# Fitting a minibinder to a greasy, charged helix on a Kordia acyltransferase

A surface that mixes large hydrophobic side chains with positive charges poses an awkward problem. A binder has to cover the greasy parts closely while leaving each lysine and arginine either a polar partner or a route to water. The site here, a mostly helical stretch of an acyltransferase from Kordia, was such a surface.

Target sequence: MNGFLRHNVLRFKIWKYKLLSNNTNTIGKPKRIQPLLLEGDGNIQFGNNVSFGILRSPYLFSGYGYIEARGKSVVVSFEESVAINNSCVITAEKKITICKNTVIGYNCHISDSSFHNLDIDKRHETDPDPQEVYIDENVFIGNNVTILKGVKLGKNVVVGSGAIVTKSFPDNVVVAGVPAKIVSEIPLKN

Starting minibinder, 65 residues: GILVLRFKHEGKDYEVELDEDEDGDFKVRLRIDGEEQKVDTLEERYKLLAVIDDNWDQVIFSNKN

The two are predicted to dock like this:
Amino acid sequence: MNGFLRHNVLRFKIWKYKLLSNNTNTIGKPKRIQPLLLEGDGNIQFGNNVSFGILRSPYLFSGYGYIEARGKSVVVSFEESVAINNSCVITAEKKITICKNTVIGYNCHISDSSFHNLDIDKRHETDPDPQEVYIDENVFIGNNVTILKGVKLGKNVVVGSGAIVTKSFPDNVVVAGVPAKIVSEIPLKN
Amino acid sequence: GILVLRFKHEGKDYEVELDEDEDGDFKVRLRIDGEEQKVDTLEERYKLLAVIDDNWDQVIFSNKN
Repeated sequence: MNGFLRHNVLRFKIWKYKLLSNNTNTIGKPKRIQPLLLEGDGNIQFGNNVSFGILRSPYLFSGYGYIEARGKSVVVSFEESVAINNSCVITAEKKITICKNTVIGYNCHISDSSFHNLDIDKRHETDPDPQEVYIDENVFIGNNVTILKGVKLGKNVVVGSGAIVTKSFPDNVVVAGVPAKIVSEIPLKN
Repeated sequence: GILVLRFKHEGKDYEVELDEDEDGDFKVRLRIDGEEQKVDTLEERYKLLAVIDDNWDQVIFSNKN
């Protein structure tokens, strides 16, 4: 009984957020395990086997995934087999790319813009210089991670839960903390 | 399977079917007292959402196929 009701409430919420989505330039069909809101005039692209949400993870019923491509030339793309946990926020004014096999924990926030001008006289204007975010293949991002504009994460990077990533990191490192720093290296195998 | 919501609103029996076709396109079908209603435009779908929300405590869920 409880499983039946929980399932159907979730299915209804997924439908509701599909209806509320205003992006009309979506390519690909992600698996929606949690409600997902697609916003903006830009391009949102999903490869095969891309999924949003996890049934046995926090925020399943209290939140939704949010993807915004703000502007017609903006691109947010998720390559094959990317899996994103509950209630992540991905907002772009330029370009965000998440490459294949990357997994992202719940409640992560990724943006390529500060969304407000840092000039004290222009705070109501958006960021004049958004900088793309690139997350390479097979990256593991923990829970509650924030990734700032211009960040490029190399292949196989692991980001510890709670980190605020302010700069780029090379392949095969573990980063953690606020601000995130390299804490170890992942051994390569030939 | 098709998700079915049933509730009473303003003395009438509402039945809402929510489904996705094989292409992933979303489908909505509404019947009021057994009579199919047109729910094609975004405005019509928003109005249906409001009616469901007003009667949320009365909604009975079921599944088809």

The target presented Phe12, Trp15, Leu19 and Leu20 as a hydrophobic strip, flanked by Arg11, Lys16 and Lys18, with Lys29 on a loop. The binder met it with a helix and several strands. Each mutant was made from the best design so far, called the working design, and compared with it. All structures and outcomes came from a structure prediction model, and nobody measured binding.

Mutant 1. L49A shortened a leucine on the binder's helix that lay against the target's Phe12, Trp15, Lys16 and Leu19. The ranking hardly moved, and the starting design stayed. Alanine still touched Trp15 and Lys16, while salt bridges appeared elsewhere to the target's Arg11, Lys16 and Lys29. These may have offset the lost packing.

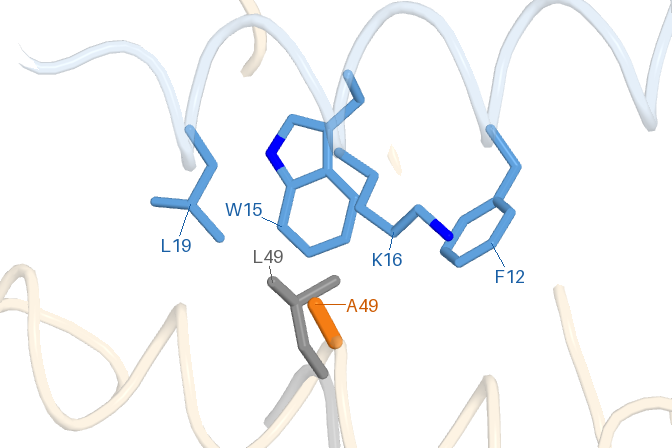
L49A is shown with the old side chain in gray, the new one in orange, and target Phe12, Trp15, Lys16 and Leu19 in blue. The close-ups each come from a single predicted structure, whose polar contacts are dashed; the description keeps to bonds found in a majority of the models.

Mutant 2. W56M replaced a tryptophan, farther along the same helix, that rested on the target's Val9 and Phe12. Predicted affinity increased, and this became the working design. Methionine kept only the Phe12 contact, and the binder's Asp53 gained a salt bridge to target Lys16. A flexible hydrophobic chain may have let the helix settle more comfortably than the broad, rigid ring had.

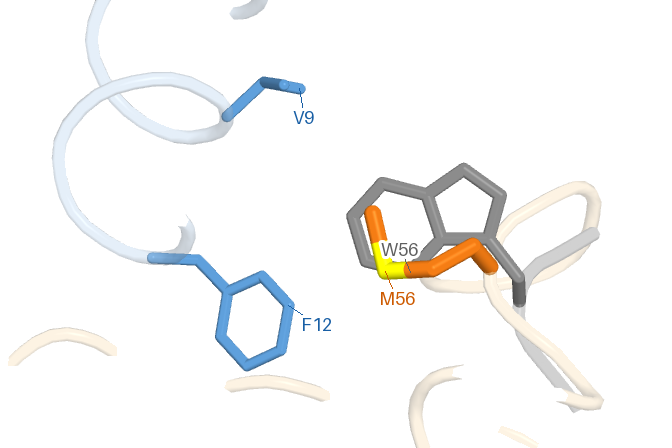
W56M is shown beside target Val9 and Phe12.

Mutant 3. L18Q put an amide on the binder's second strand, where leucine touched the target's Trp15. The mutant ranked lower and was set aside. Glutamine still reached Trp15, so the likely difference was the quality of the contact: a polar group pays a price for leaving water to lie on an aromatic ring.

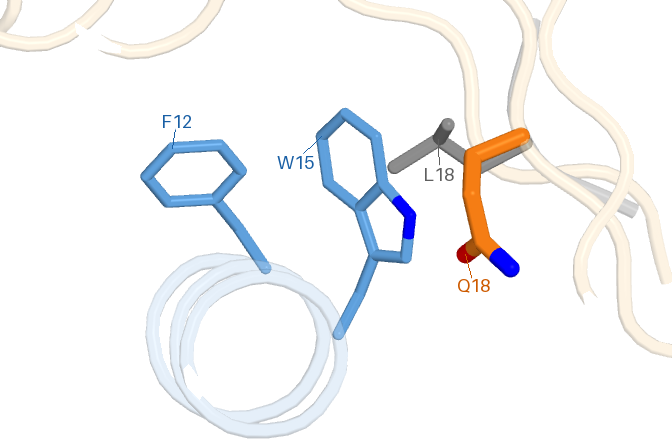
L18Q appears with target Phe12 and Trp15.

Mutant 4. M56N exchanged the methionine lying on target Phe12 for a shorter, polar residue. The predicted effect was negative, so methionine stayed. Asparagine found no lasting contact with the target, although the binder's Phe61 picked up Phe12 while losing target Leu5. Together with W56M, this suggested that position 56 was best served by a hydrophobic chain with reach but modest bulk.

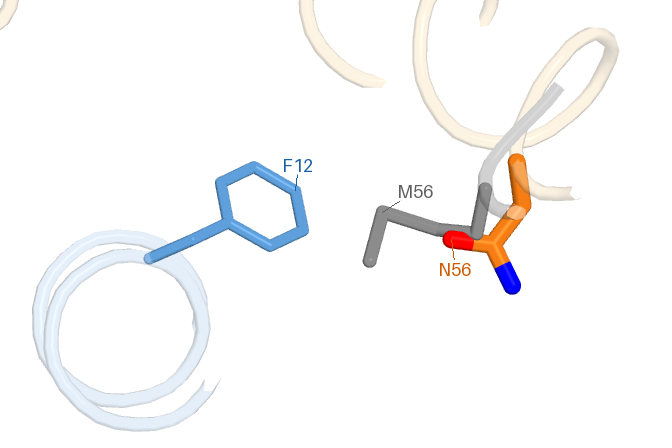
M56N is shown next to target Phe12.

Mutant 5. L49Y introduced an aromatic ring where the working design's leucine sat among the target's Phe12, Lys16, Leu19 and Leu20. It was a poorer predicted binder and was dropped. The model could not place this mutant reliably, leaving no new contacts to interpret. Since alanine had been tolerated in the starting design, crowding was a plausible cause.

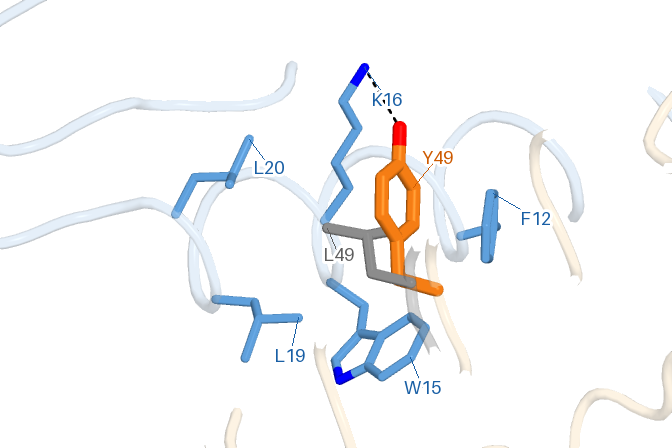
L49Y is drawn with target Phe12, Trp15, Lys16, Leu19 and Leu20.

Mutant 6. D53Q neutralized the aspartate on the binder's helix that formed a salt bridge with target Lys16. Predicted affinity was essentially unchanged, and aspartate was kept. Glutamine made a hydrogen bond to the same lysine, so a neutral polar partner apparently served about as well as a charged one.

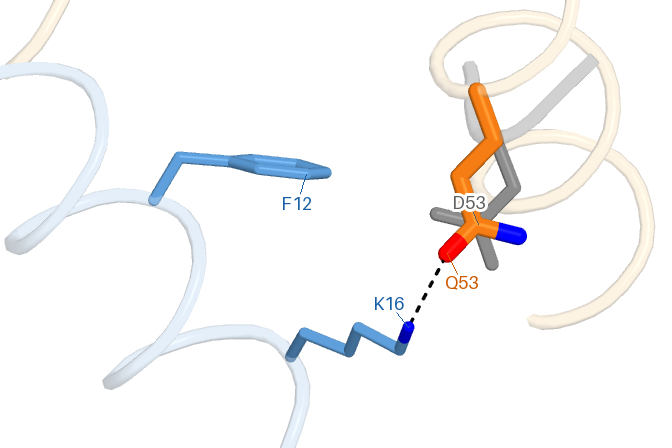
D53Q appears alongside target Phe12 and Lys16.

Mutant 7. D23E lengthened an acidic binder loop residue that held target Lys29 through a backbone hydrogen bond and a salt bridge. The mutant ranked about level with the working design and was not adopted. Glutamate preserved the backbone bond and lay against the lysine without the salt bridge. The exact side-chain pairing seemed to matter little in this loop.

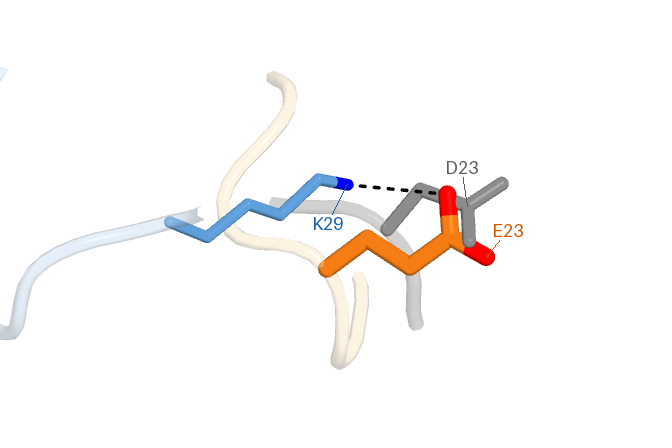
D23E is shown with target Lys29.

Mutant 8. F61S removed a ring from the binder's fourth strand that covered the target's Leu5, Asn8 and Val9. The predicted effect was neutral, and Phe61 remained. Serine had no consistent target contact, but the binder's Glu20 and Asp25 gained salt bridges to target Arg11 and Lys18, respectively. Either those compensated, or the ring had contributed less than its contacts implied.

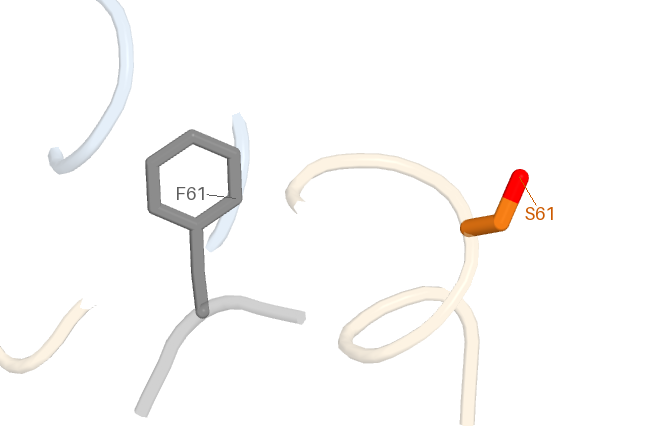
F61S is shown with the old binder laid onto the new pose and no target residue near enough to draw.

Mutant 9. Y46V changed a tyrosine on the binder's helix that leaned on target Leu19 and Leu20 and hydrogen-bonded to the Leu19 backbone. Predicted affinity decreased, leaving the working design as it was. Valine only grazed those leucines, though the binder's Leu42 came into contact with Leu19. Valine is hydrophobic, but it probably fell short in reach, and its side chain could not supply the hydrogen bond.

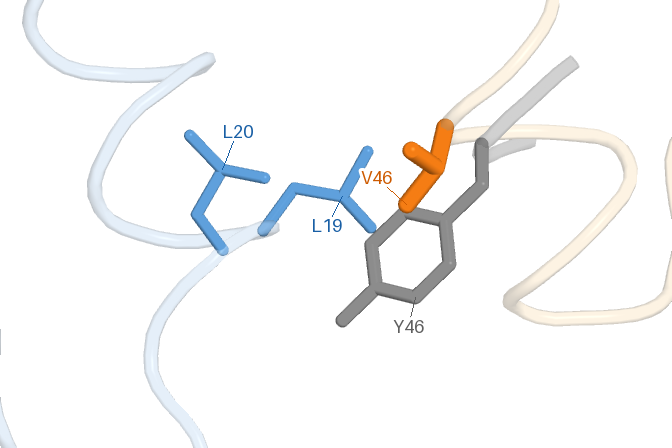
Y46V is drawn beside target Leu19 and Leu20.

Mutant 10. R45Q replaced the neighboring binder arginine, which rested against target Leu19, with a neutral amide. The mutant ranked far higher and became the working design, now R45Q/W56M. Glutamine touched the same leucine, so the local contact did not explain the jump. Elsewhere, the binder's Glu20 and Asp25 formed salt bridges with target Arg11 and Lys18, while its Gly1 lost a backbone hydrogen bond to Arg11. Removing a positive charge may have eased repulsion from this basic site. The same bridges had appeared with F61S without a benefit, so they were unlikely to be the whole explanation.

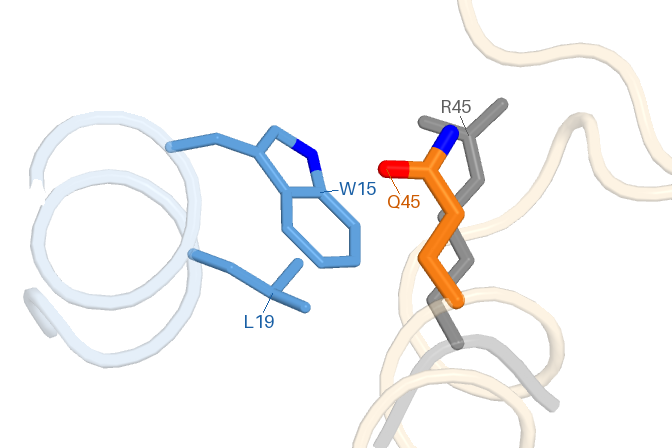
R45Q appears with target Trp15 and Leu19.

Mutant 11. Y46G removed the binder side chain that still contacted target Leu19 and Leu20 and bonded to the Leu19 backbone. The result was a poorer predicted binder, which was discarded. Glycine retained only a faint contact with Leu19. As with valine, lost reach and hydrogen bonding were the likely causes, and glycine may also have loosened the helix.

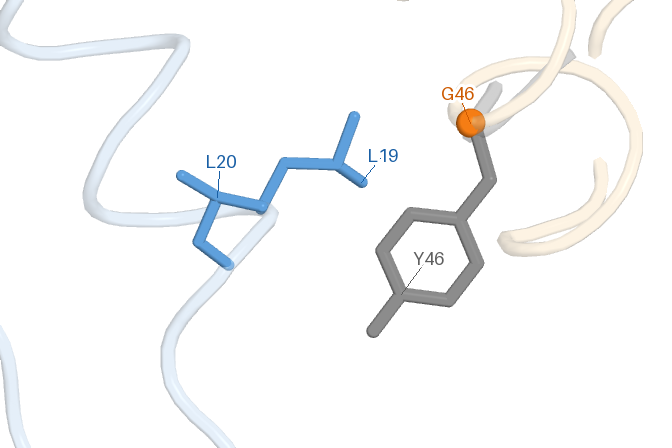
Y46G is shown near target Leu19 and Leu20.

Mutant 12. E20S substituted a small hydroxyl side chain for the glutamate on the binder's second strand that paired with target Arg11. It ranked lower, and glutamate stayed. Serine scarcely reached the arginine, although the backbone bond from binder Gly1 to Arg11 returned. Losing the salt bridge probably cost more than that bond restored.

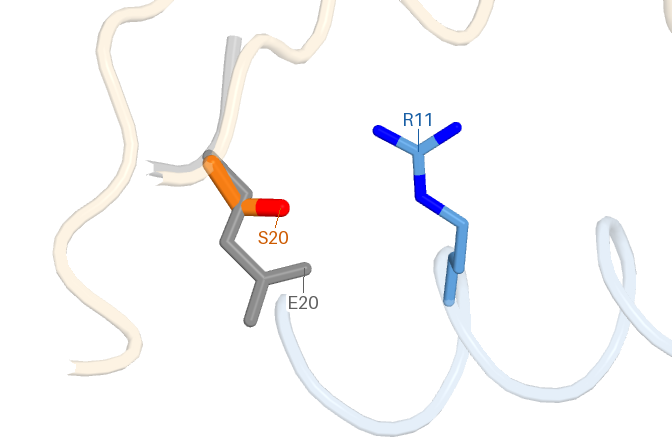
E20S is drawn with target Arg11.

Mutant 13. L49R placed a long, charged side chain where the binder's leucine nestled among target Phe12, Trp15, Lys16, Leu19 and Leu20. The predicted effect was negative, and leucine was retained. Arginine kept contact with Trp15, Lys16 and Leu19 but lost Phe12 and Leu20. Like tyrosine, it may have been too large for the space, with the added burden of a positive charge beside Lys16.

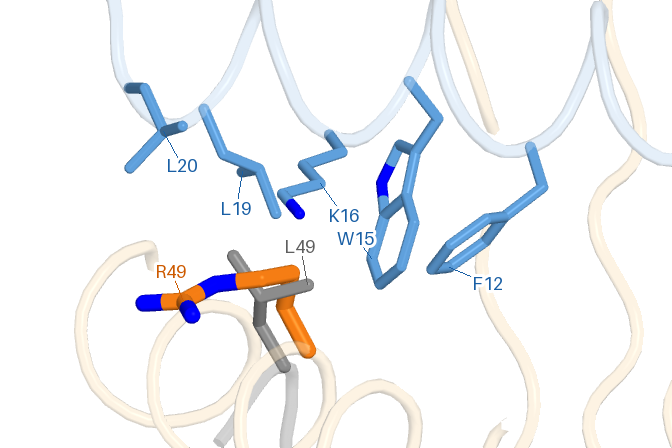
L49R appears among target Phe12, Trp15, Lys16, Leu19 and Leu20.

Mutant 14. L3Y enlarged a leucine on the binder's first strand that touched the target's Asn8, Arg11 and Phe12. Predicted affinity held roughly steady, and the mutation was not carried forward. Tyrosine stayed against Arg11 but exchanged the other contacts for packing and a hydrogen bond with target His7. The trade appeared to be about even.

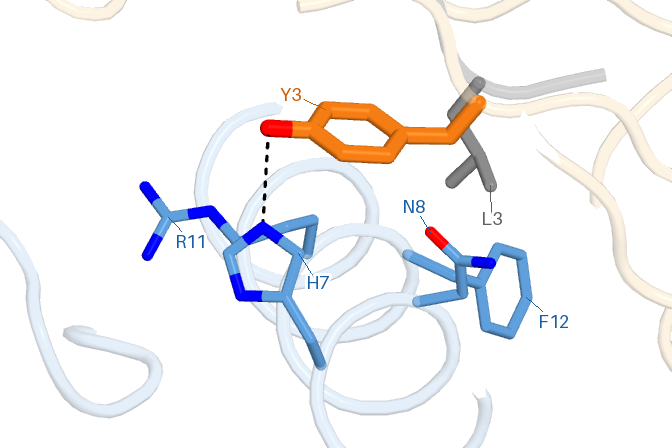
L3Y is shown with target His7, Asn8, Arg11 and Phe12.

Mutant 15. L3F put a ring without the hydroxyl in place of that same leucine, beside target Asn8, Arg11 and Phe12. There was no clear change in rank, so Leu3 stayed. Phenylalanine reproduced the leucine's contacts, while the binder's Asn63 lost its hydrogen bond to Asn8. Position 3 seemed to have room for a ring without gaining from one.

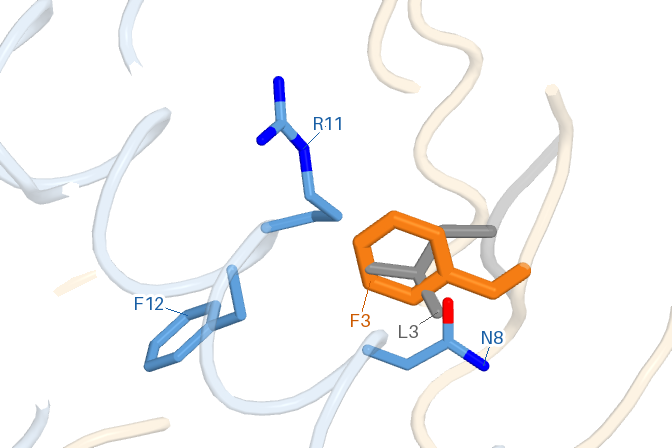
L3F is drawn beside target Asn8, Arg11 and Phe12.

Mutant 16. Y46R swapped in arginine for the binder tyrosine that lay on target Leu19 and Leu20 and bonded to the Leu19 backbone. This was a better predicted binder and took over as the working design. Arginine gave up the packing but hydrogen-bonded to the backbone of both Leu19 and Ser21, where the target helix ended. Backbone carbonyls are often exposed at such an end and suit a long, positive donor. That reading also fitted valine and glycine, whose side chains could offer no such bond, and it suggested that the cost of positive charge depended on its placement.

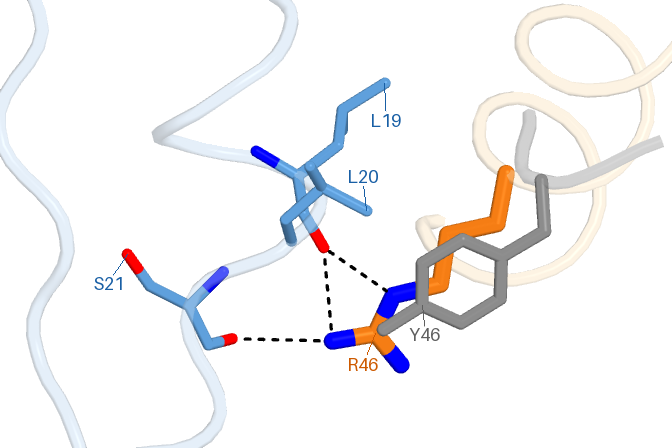
Y46R appears with target Leu19, Leu20 and Ser21.

Mutant 17. E20Q turned the binder glutamate paired with target Arg11 into an amide of nearly the same size. Predicted affinity decreased, and the mutation was rejected. Glutamine only brushed the target's Arg11 and Ile14, and binder Gly1 again regained its backbone bond to Arg11. With both serine and glutamine ranking lower, the negative charge looked like the important feature of position 20.

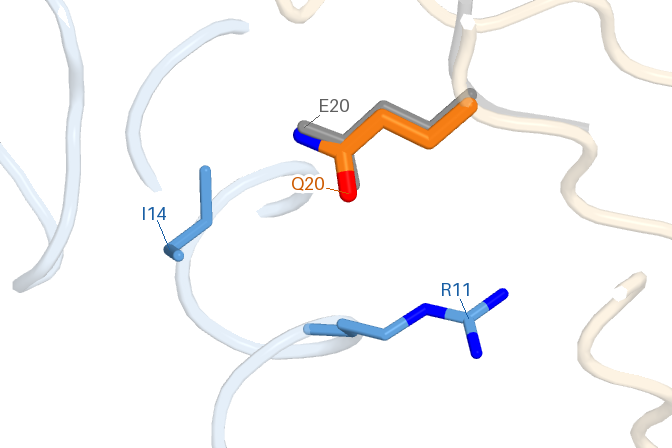
E20Q is shown next to target Arg11 and Ile14.

The best design overall was R45Q/Y46R/W56M. It ranked far higher than the starting design, and its interface was predicted with confidence. All three mutations lay on the binder's helix, with R45Q giving the largest step.

Final sequence: GILVLRFKHEGKDYEVELDEDEDGDFKVRLRIDGEEQKVDTLEEQRKLLAVIDDNMDQVIFSNKN

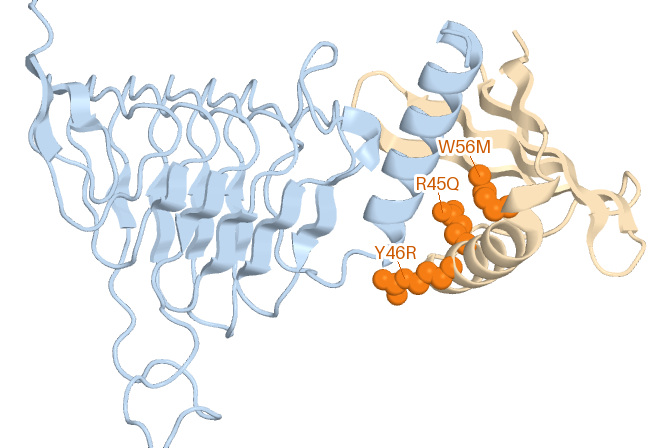
The final complex is shown with the target in pale blue, the binder in pale orange, and the R45Q/Y46R/W56M side chains as orange spheres.

The predictions favored a binder that covered the target's hydrophobic strip with nonpolar side chains of fitting size. On the binder, Leu18 lay against target Phe12 and Trp15, Met56 against Phe12, and Leu49 along the strip from Phe12 to Leu20. Polar replacements at positions 18 and 56 ranked lower, as did tyrosine or arginine at 49, and methionine outranked tryptophan at 56. The binder's Leu5, Phe26, Val28 and Ile52 completed this cover, though they were never mutated.

Around that core, the predictions favored a few well-placed polar groups: an acid at binder position 20 for target Arg11, neutral glutamine over arginine at 45, and a long hydrogen-bond donor at 46 for the backbone of target Leu19 and Ser21, with arginine the best of those tried. Binder positions 3, 23, 53 and 61 tolerated the substitutions tested. The changes to avoid, as modelled, were adding polarity or excess bulk over the hydrophobic strip, shortening residue 46, and neutralizing Glu20.